# Stepwise mutation of a minibinder against a Thermoplasmata cysteine hydrolase

Target, a cysteine hydrolase from Thermoplasmata: MKSALIVLDIQNVWLDDNDDLKKSVENRIDVINDAIGWFRRNRLPIIVVYHESEEDGALPGTRPFEVHNSVRIEETDIKVTKYYPSAFGKTELAAILKREGCDTVAIVGLSASGCILATYFGAMDHDIHPYLVQGGVASHKEGHVRFAEDEICRTLTVQAFDQTLR

Starting minibinder: MSSFYSENKEIRREFAKVLAEIQNEEGSFIIGFDSDKEEILEFLKKYFKKHNLDEKLLELFKEIVNELYKD

Folding the sequences together gives this model.
């Protein structure tokens, strides 16, 4: 087993457009960064996924498109741009995971009922074992986080990473 | 006969799968992010008509939506 971390859609435009979503990310940023830190320390892939949308103003090279500065990503982290809710939809993500030898993903980011669910099920369709990082998934509605984390998806705490992801 | 608890959990998982499929079919990041309750219900109805799915199942999915968007 080898795992990668997917950091999904934590971009300025989404946070600027919805104060509840911004607050949700802020409340979870320590868990998100703890997950990133663990993957970096273990030299495992960190894949930063960006949603591009002309309609929403999320365009490469612009501040709205950029990952929010509170998220501790690095220039050398793997970057994937998507146009559909699933990070697997018409992207290089599956090929990247295969190249890296990963059969498992941990997922942090937004939004619980949107791209998070689509990506979770997309992973399963590609025979990748997905986990949401508990406390690392954000939404404009807290009930959607509980739905994704507590009812639908398999989850891991960062504290469980050493036992489950190694 | 399976327990009510197990069947309810399976229906809720099916709802989540359908919601994810609707988002991919519509090609919209916004459905789970900016959608209000009425938008989600409209997309569910459209999806069920398009795929000729059981309207009794649609009523169960509507109950889940009402729960998720409850004040």
């Amino acid at each position: 087993m080898k795992s990668a971390l997917i950091v999904l859609d934590i971009q300025n435009v989404w946070l600027d457009d919805n104060d509840d979503l911004k607050k949700s990310v802020e409340n979870r940023i320590d868990v998100i960064n703890d997950a990133i830190g663990w993957f970096r320390r273990n030299r495992l892939p960190i894949i930063v996924v960006y949603h591009e949308s002309e309609e929403d103003g999320a365009l490469p090279g612009t501040r709205p498109f950029e990952v929010h500065n509170s998220v501790r990503i690095e220039e050398t982290d793997i970057k994937v741009t998507k146009y559909y809710p699933s990070a697997f939809g018409k992207t290089e993500l599956a090929a990247i995971l295969k190249r890296e030898g990963c059969d498992t993903v941990a997922i942090v980011g937004l939004s619980a009922s949107g791209c998070i669910l689509a990506t979770y099920f997309g992973a399963m369709d590609h025979d990748i074992h997905p986990y949401l990082v508990q406390g690392g998934v954000a939404s404009h509605k807290e009930g959607h986080v509980r739905f994704a984390e507590d009812e639908i998806c398999r989850t891991l705490t960062v504290q469980a990473f050493d036992q489950t992801l190694r | 006969m399976s327990s009510f608890y197990s069947e309810n959990k399976e229906i809720r998982r099916e709802f989540a799968k359908v919601l994810a499929e609707i988002q991919n079919e519509e090609g919209s990041f916004i459905i789970g992010f900016d959608s209000d309750k009425e938008e989600i219900l409209e997309f569910l109805k459209k999806y069920f008509k398009k795929h000729n799915l059981d309207e009794k199942l649609l009523e169960l999915f509507k109950e889940i939506v009402n729960e998720l968007y409850k004040d």

All structures and binding effects reported here were computed, not measured.

## 1. Q23K and N24M

The Q23K/N24M variant was predicted to bind far less tightly than the parent sequence. Near the end of binder helix 1, Q23 had rested against target P85 and G114 and hydrogen-bonded to the target S113 backbone, while N24 had bonded to the target S86 backbone. The variant could not be placed reliably. Side-chain amides suit exposed backbone groups, so their removal may have been responsible, although the two mutations were not separated.

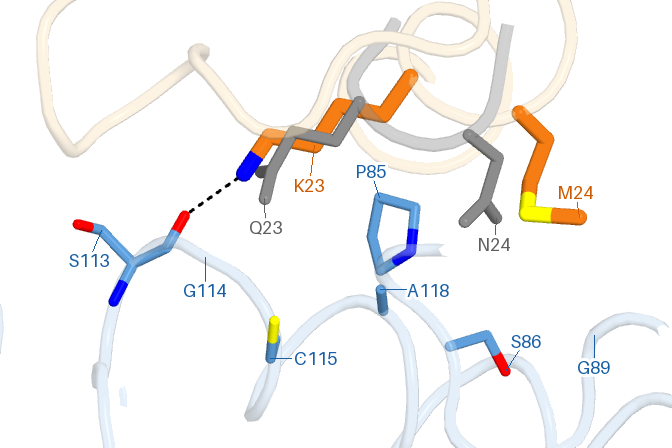
Q23K and N24M with target P85, S86, S113 and G114, showing old side chains in gray, new ones in orange and target residues in blue. Throughout, dashed lines are the polar contacts of just the one model drawn; the text counts only contacts that most of the models share.

## 2. G32M and D34M

The binder was changed by G32M and D34M, and predicted binding was enhanced. In the binder loop, G32 had only grazed the target, and D34 had brushed target N18. M32 lay against target H51 and C115, and M34 against target S113. Flexible, nonpolar side chains probably filled space left underused, but neither could be credited alone. Both were carried forward.

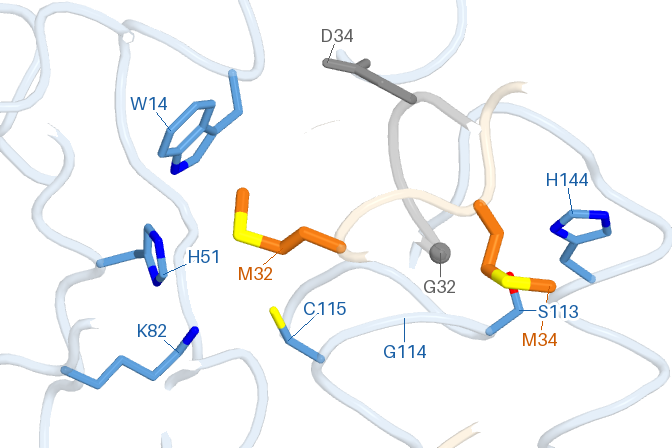
G32M and D34M with target H51, S113 and C115, the old binder superimposed on the new pose.

## 3. Q23W

The computed effect of Q23W on binding was a large reduction from the parent sequence. Like the glutamine, binder W23 contacted target P85 and G114 and hydrogen-bonded to the target S113 backbone. The contacts therefore did not explain the decline, though the rigid indole may have fitted poorly.

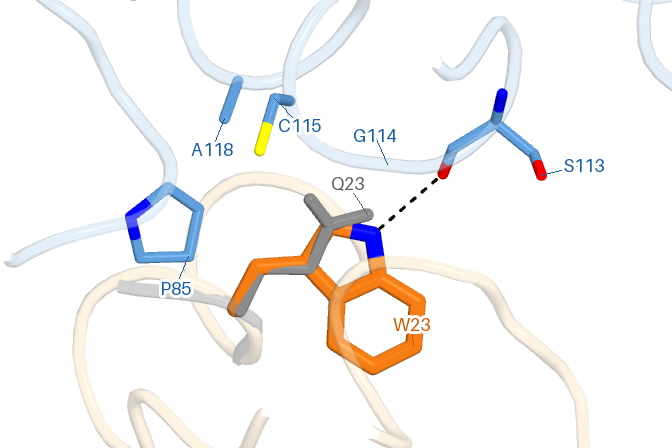
Q23W with target P85, S113 and G114.

## 4. F15W, Q23Y, G27Y and L68S

For F15W, Q23Y, G27Y and L68S together, predicted affinity fell steeply. Binder F15 and L68 had both leaned on target F147, with L68 also reaching target H144, and loop residue G27 had skimmed target P85. No dependable complex emerged. Added bulk, loss of the Q23 amide or removal of the nonpolar leucine could each have contributed.

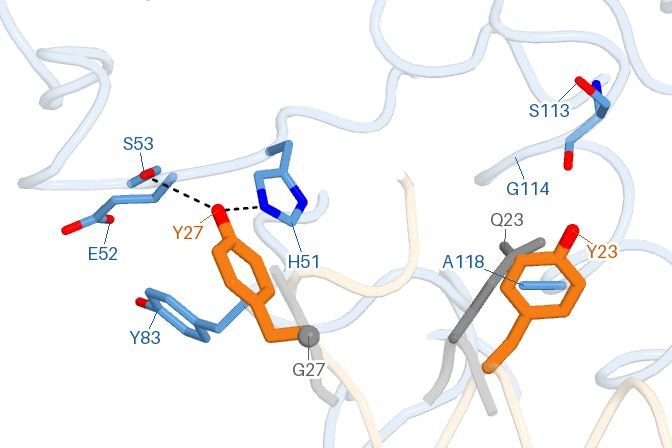
Q23Y and G27Y with target Y83, S113, G114 and A118.

## 5. R12Q

In this binder, R12Q sharply reduced predicted binding. R12, in helix 1, had contacted target F147 and formed a salt bridge with target E151. Neutral glutamine kept only the F147 contact. Binder Y5 and I64 newly reached F147, and Y5 also met E151, but these gains apparently could not replace the charge pair.

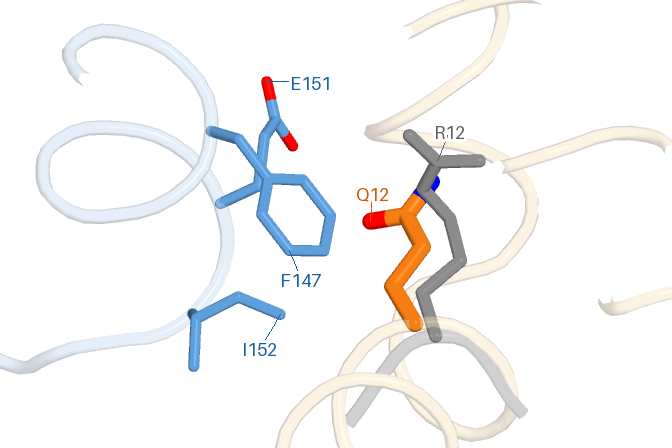
R12Q with target F147, E151 and I152.

## 6. R12Y

The R12Y variant was expected to bind much more weakly than the parent sequence. The tyrosine lay against target F147 and E151 but could not form the salt bridge, and binder A16 lost contact with F147. This suggested that covering E151 was no substitute for complementing its charge.

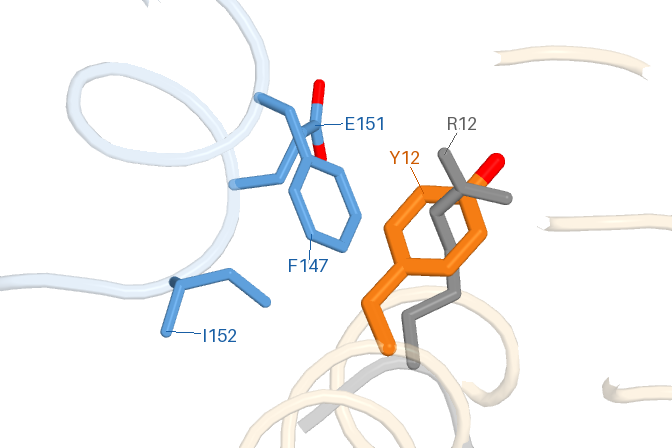
R12Y with target F147, E151 and I152.

## 7. A16W, A20Y, N24D and I31Q

The mutations A16W, A20Y, N24D and I31Q were introduced, and modelled binding was severely impaired. Binder A16 had nestled against target F121, F147 and I152, and A20 against target A118. N24 had bonded to the target S86 backbone, whereas loop residue I31 had no stable partner. The variant's position on the target was uncertain. Large rings in place of close-fitting alanines may have held helix 1 away, although no single cause was isolated.

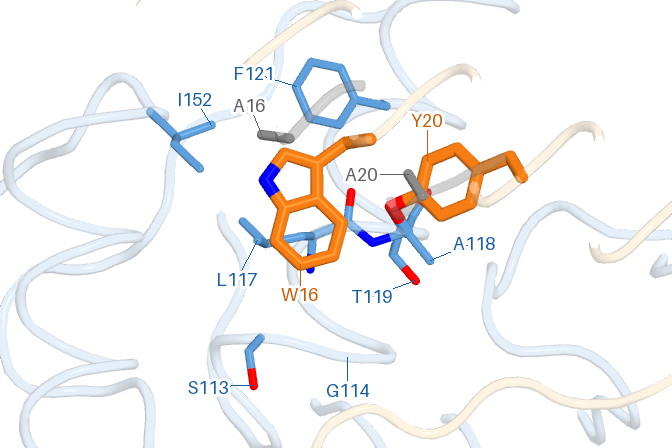
A16W and A20Y with target L117, A118, F121 and I152.

## 8. Q23T and Y69D

The joint effect of Q23T and Y69D was a large reduction in predicted binding, and no trustworthy arrangement was obtained. Threonine may have been too short to reach the target S113 backbone as Q23 had. In binder helix 3, aspartate removed the ring that had rested against target H144. Either loss could have mattered.

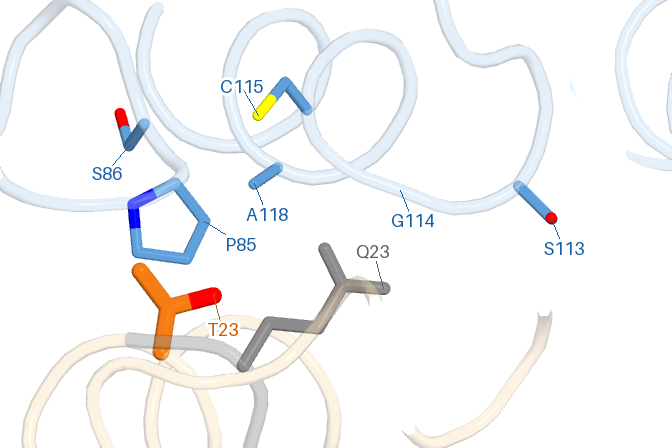
Q23T with target P85, S113 and G114.

## 9. R13Y

With R13Y, predicted affinity improved over the parent sequence. Binder R13, in helix 1, had hydrogen-bonded to the backbone of target I152. Tyrosine gave up that bond and settled against target F121 and I152, a hydrophobic patch that probably suited an aromatic ring better than a charged group. R13Y was retained.

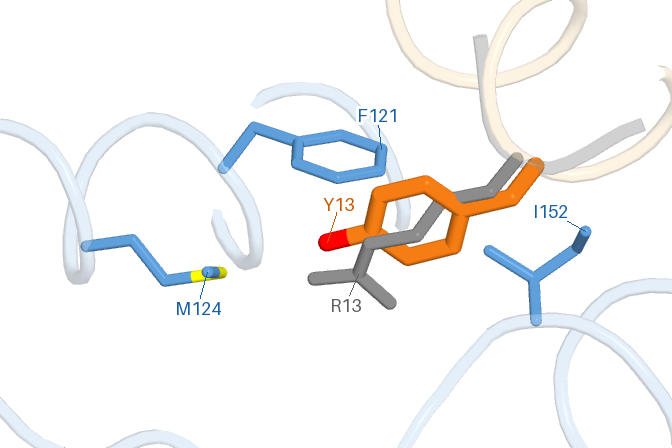
R13Y with target F121, M124 and I152.

## 10. F33G, F43R, Y69F and K70G

Together, F33G, F43R, Y69F and K70G boosted predicted binding. Binder G33 gave up the phenylalanine's contacts with target L21 and S111 but kept its backbone hydrogen bond to target H140. F69 preserved the contact with target H144, and G70 gained a backbone bond to target K141. Position 43, in helix 2, had no lasting target contact before or after.

Elsewhere, binder M32 replaced F29 against target W14, and binder A20 reached target F121. The glycines may have let the backbone settle more favorably, but individual contributions were unresolved. All four mutations entered the parent sequence.

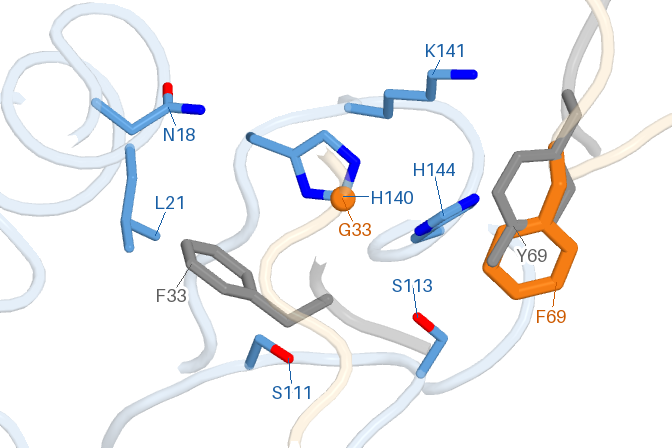
F33G and Y69F with target L21, S111, H140, K141 and H144.

## 11. Y13S

The Y13S variant was predicted to bind less tightly than the parent sequence. Binder S13 lost target F121 and only grazed target I152, supporting the inference that this patch rewarded a large hydrophobic surface.

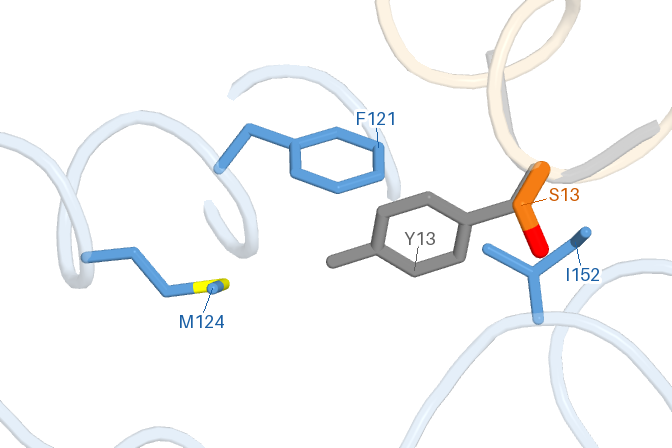
Y13S with target F121, M124 and I152.

## 12. N24Q and I31A

The binder was changed by N24Q and I31A, with no net effect on predicted binding. Q24 kept the hydrogen bond to the target S86 backbone and added contact with target P85. A31 kept a backbone bond to target S111 while trading target G114 for W14. Binder M32 also bonded to S111, but binder A20 lost target F121, and Q23 lost P85 and G114. Gains and losses seemed to balance, and neither mutation was kept.

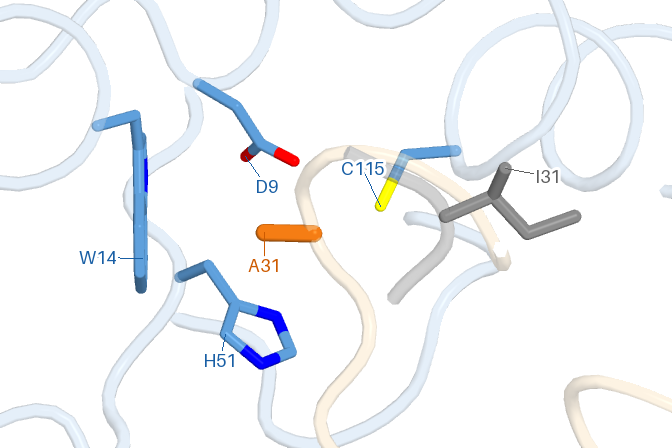
I31A with target W14, H51 and C115, the old binder superimposed on the new pose.

## 13. R12I

The effect of R12I on computed binding was a large reduction. Isoleucine maintained contact with target F147 but forfeited the salt bridge to target E151. Binder I31 gained target H51, while binder Q23 lost target G114. As with glutamine and tyrosine, the missing positive charge was the likeliest explanation.

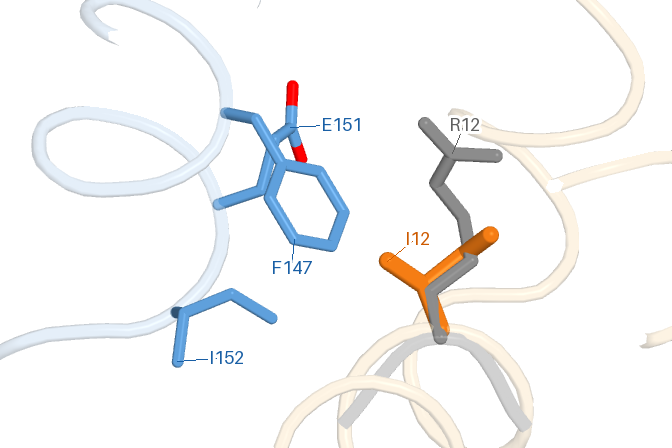
R12I with target F147, E151 and I152.

## 14. R12K, K17E, G27D and M32Q

For R12K, K17E, G27D and M32Q combined, predicted affinity declined from the parent sequence. Binder K12 kept the salt bridge to target E151 but lost target F147. E17 still touched target F121, and D27 lacked the glycine's faint contact with target Y84. Q32 exchanged contact with target W14 and a backbone bond to target H140 for hydrogen bonds to target S111, while binder M34 reached H140.

Lost nonpolar contact may have outweighed the new bonds. The decline was milder than with neutral residues at position 12, consistent with a role for charge, though the accompanying mutations clouded the comparison.

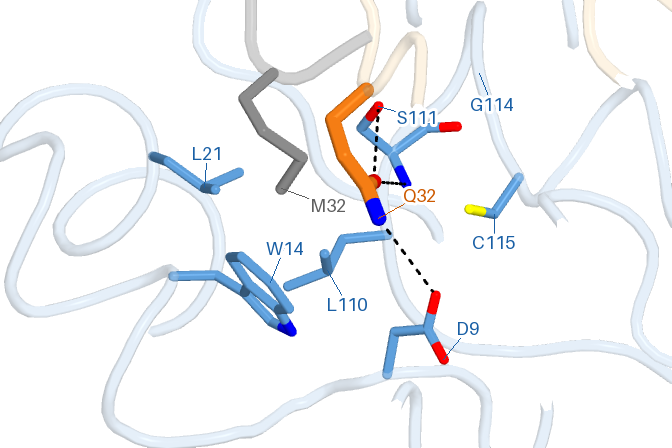
M32Q with target W14, L110, S111 and C115.

## 15. G27P and L53M

In this binder, G27P and L53M left predicted binding essentially unaltered. P27 made fuller contact with target Y84 than glycine had, while binder loop position 53 still had no consistent partner. Binder M32 gained a backbone bond to target S111, but A20 lost target F121 and Q23 lost target G114, perhaps offsetting the gains. The parent sequence was retained.

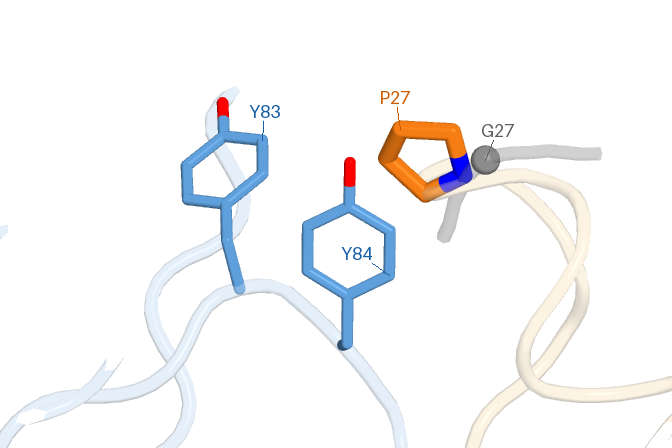
G27P with target Y83 and Y84.

## 16. A16L and I30Q

The A16L/I30Q variant was expected to bind far less tightly than the parent sequence, and its placement was unreliable. Binder A16 had fitted against target F121, F147 and I152, and loop residue I30 against target W14, H51 and C115. Leucine may have crowded the first site, or glutamine may have been too polar for the second.

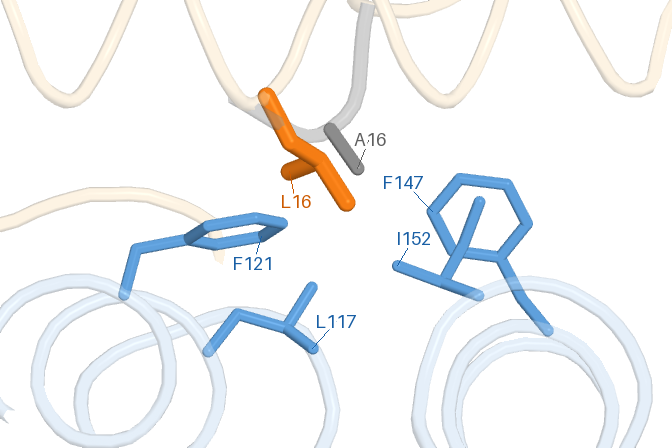
A16L with target L117, F121, F147 and I152.

## Final design and target preferences

The best design came from step 10 and carried R13Y, G32M, F33G, D34M, F43R, Y69F and K70G. It was predicted to bind far better than the starting design, with a confidently modelled interface.

Final sequence: MSSFYSENKEIRYEFAKVLAEIQNEEGSFIIMGMSDKEEILERLKKYFKKHNLDEKLLELFKEIVNELFGD

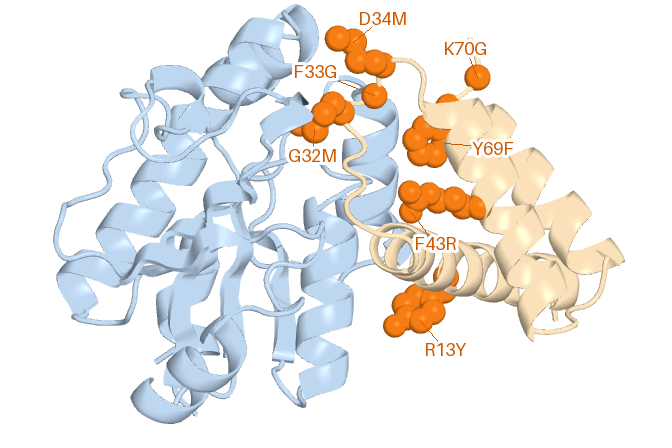
The final complex, with the target in pale blue, the binder in pale orange and side chains differing from the start as orange spheres.

The clearest preferences in the predictions lay along binder helix 1. They favored arginine at position 12, pairing with target E151 and touching F147, and a large aromatic residue at 13, covering target F121 and I152. Glutamine was favored at 23, beside the target S113 backbone, and an amide appeared suitable at 24, facing target S86. Small residues at 16 and 20 also seemed preferable, although these positions were changed only in combinations.

More tentatively, the predictions favored nonpolar binder residues at 30 and 32 against the target surface around W14, and at 15, 68 and 69 against target F147 or H144. Binder positions 31 to 33 and 70 supplied backbone hydrogen bonds to target S111, H140 and K141, with glycine accommodated at 33 and 70. The changes to avoid, by these predictions, were neutralizing R12, shrinking Y13, replacing Q23 and, less certainly, enlarging A16 or making the hydrophobic contacts polar.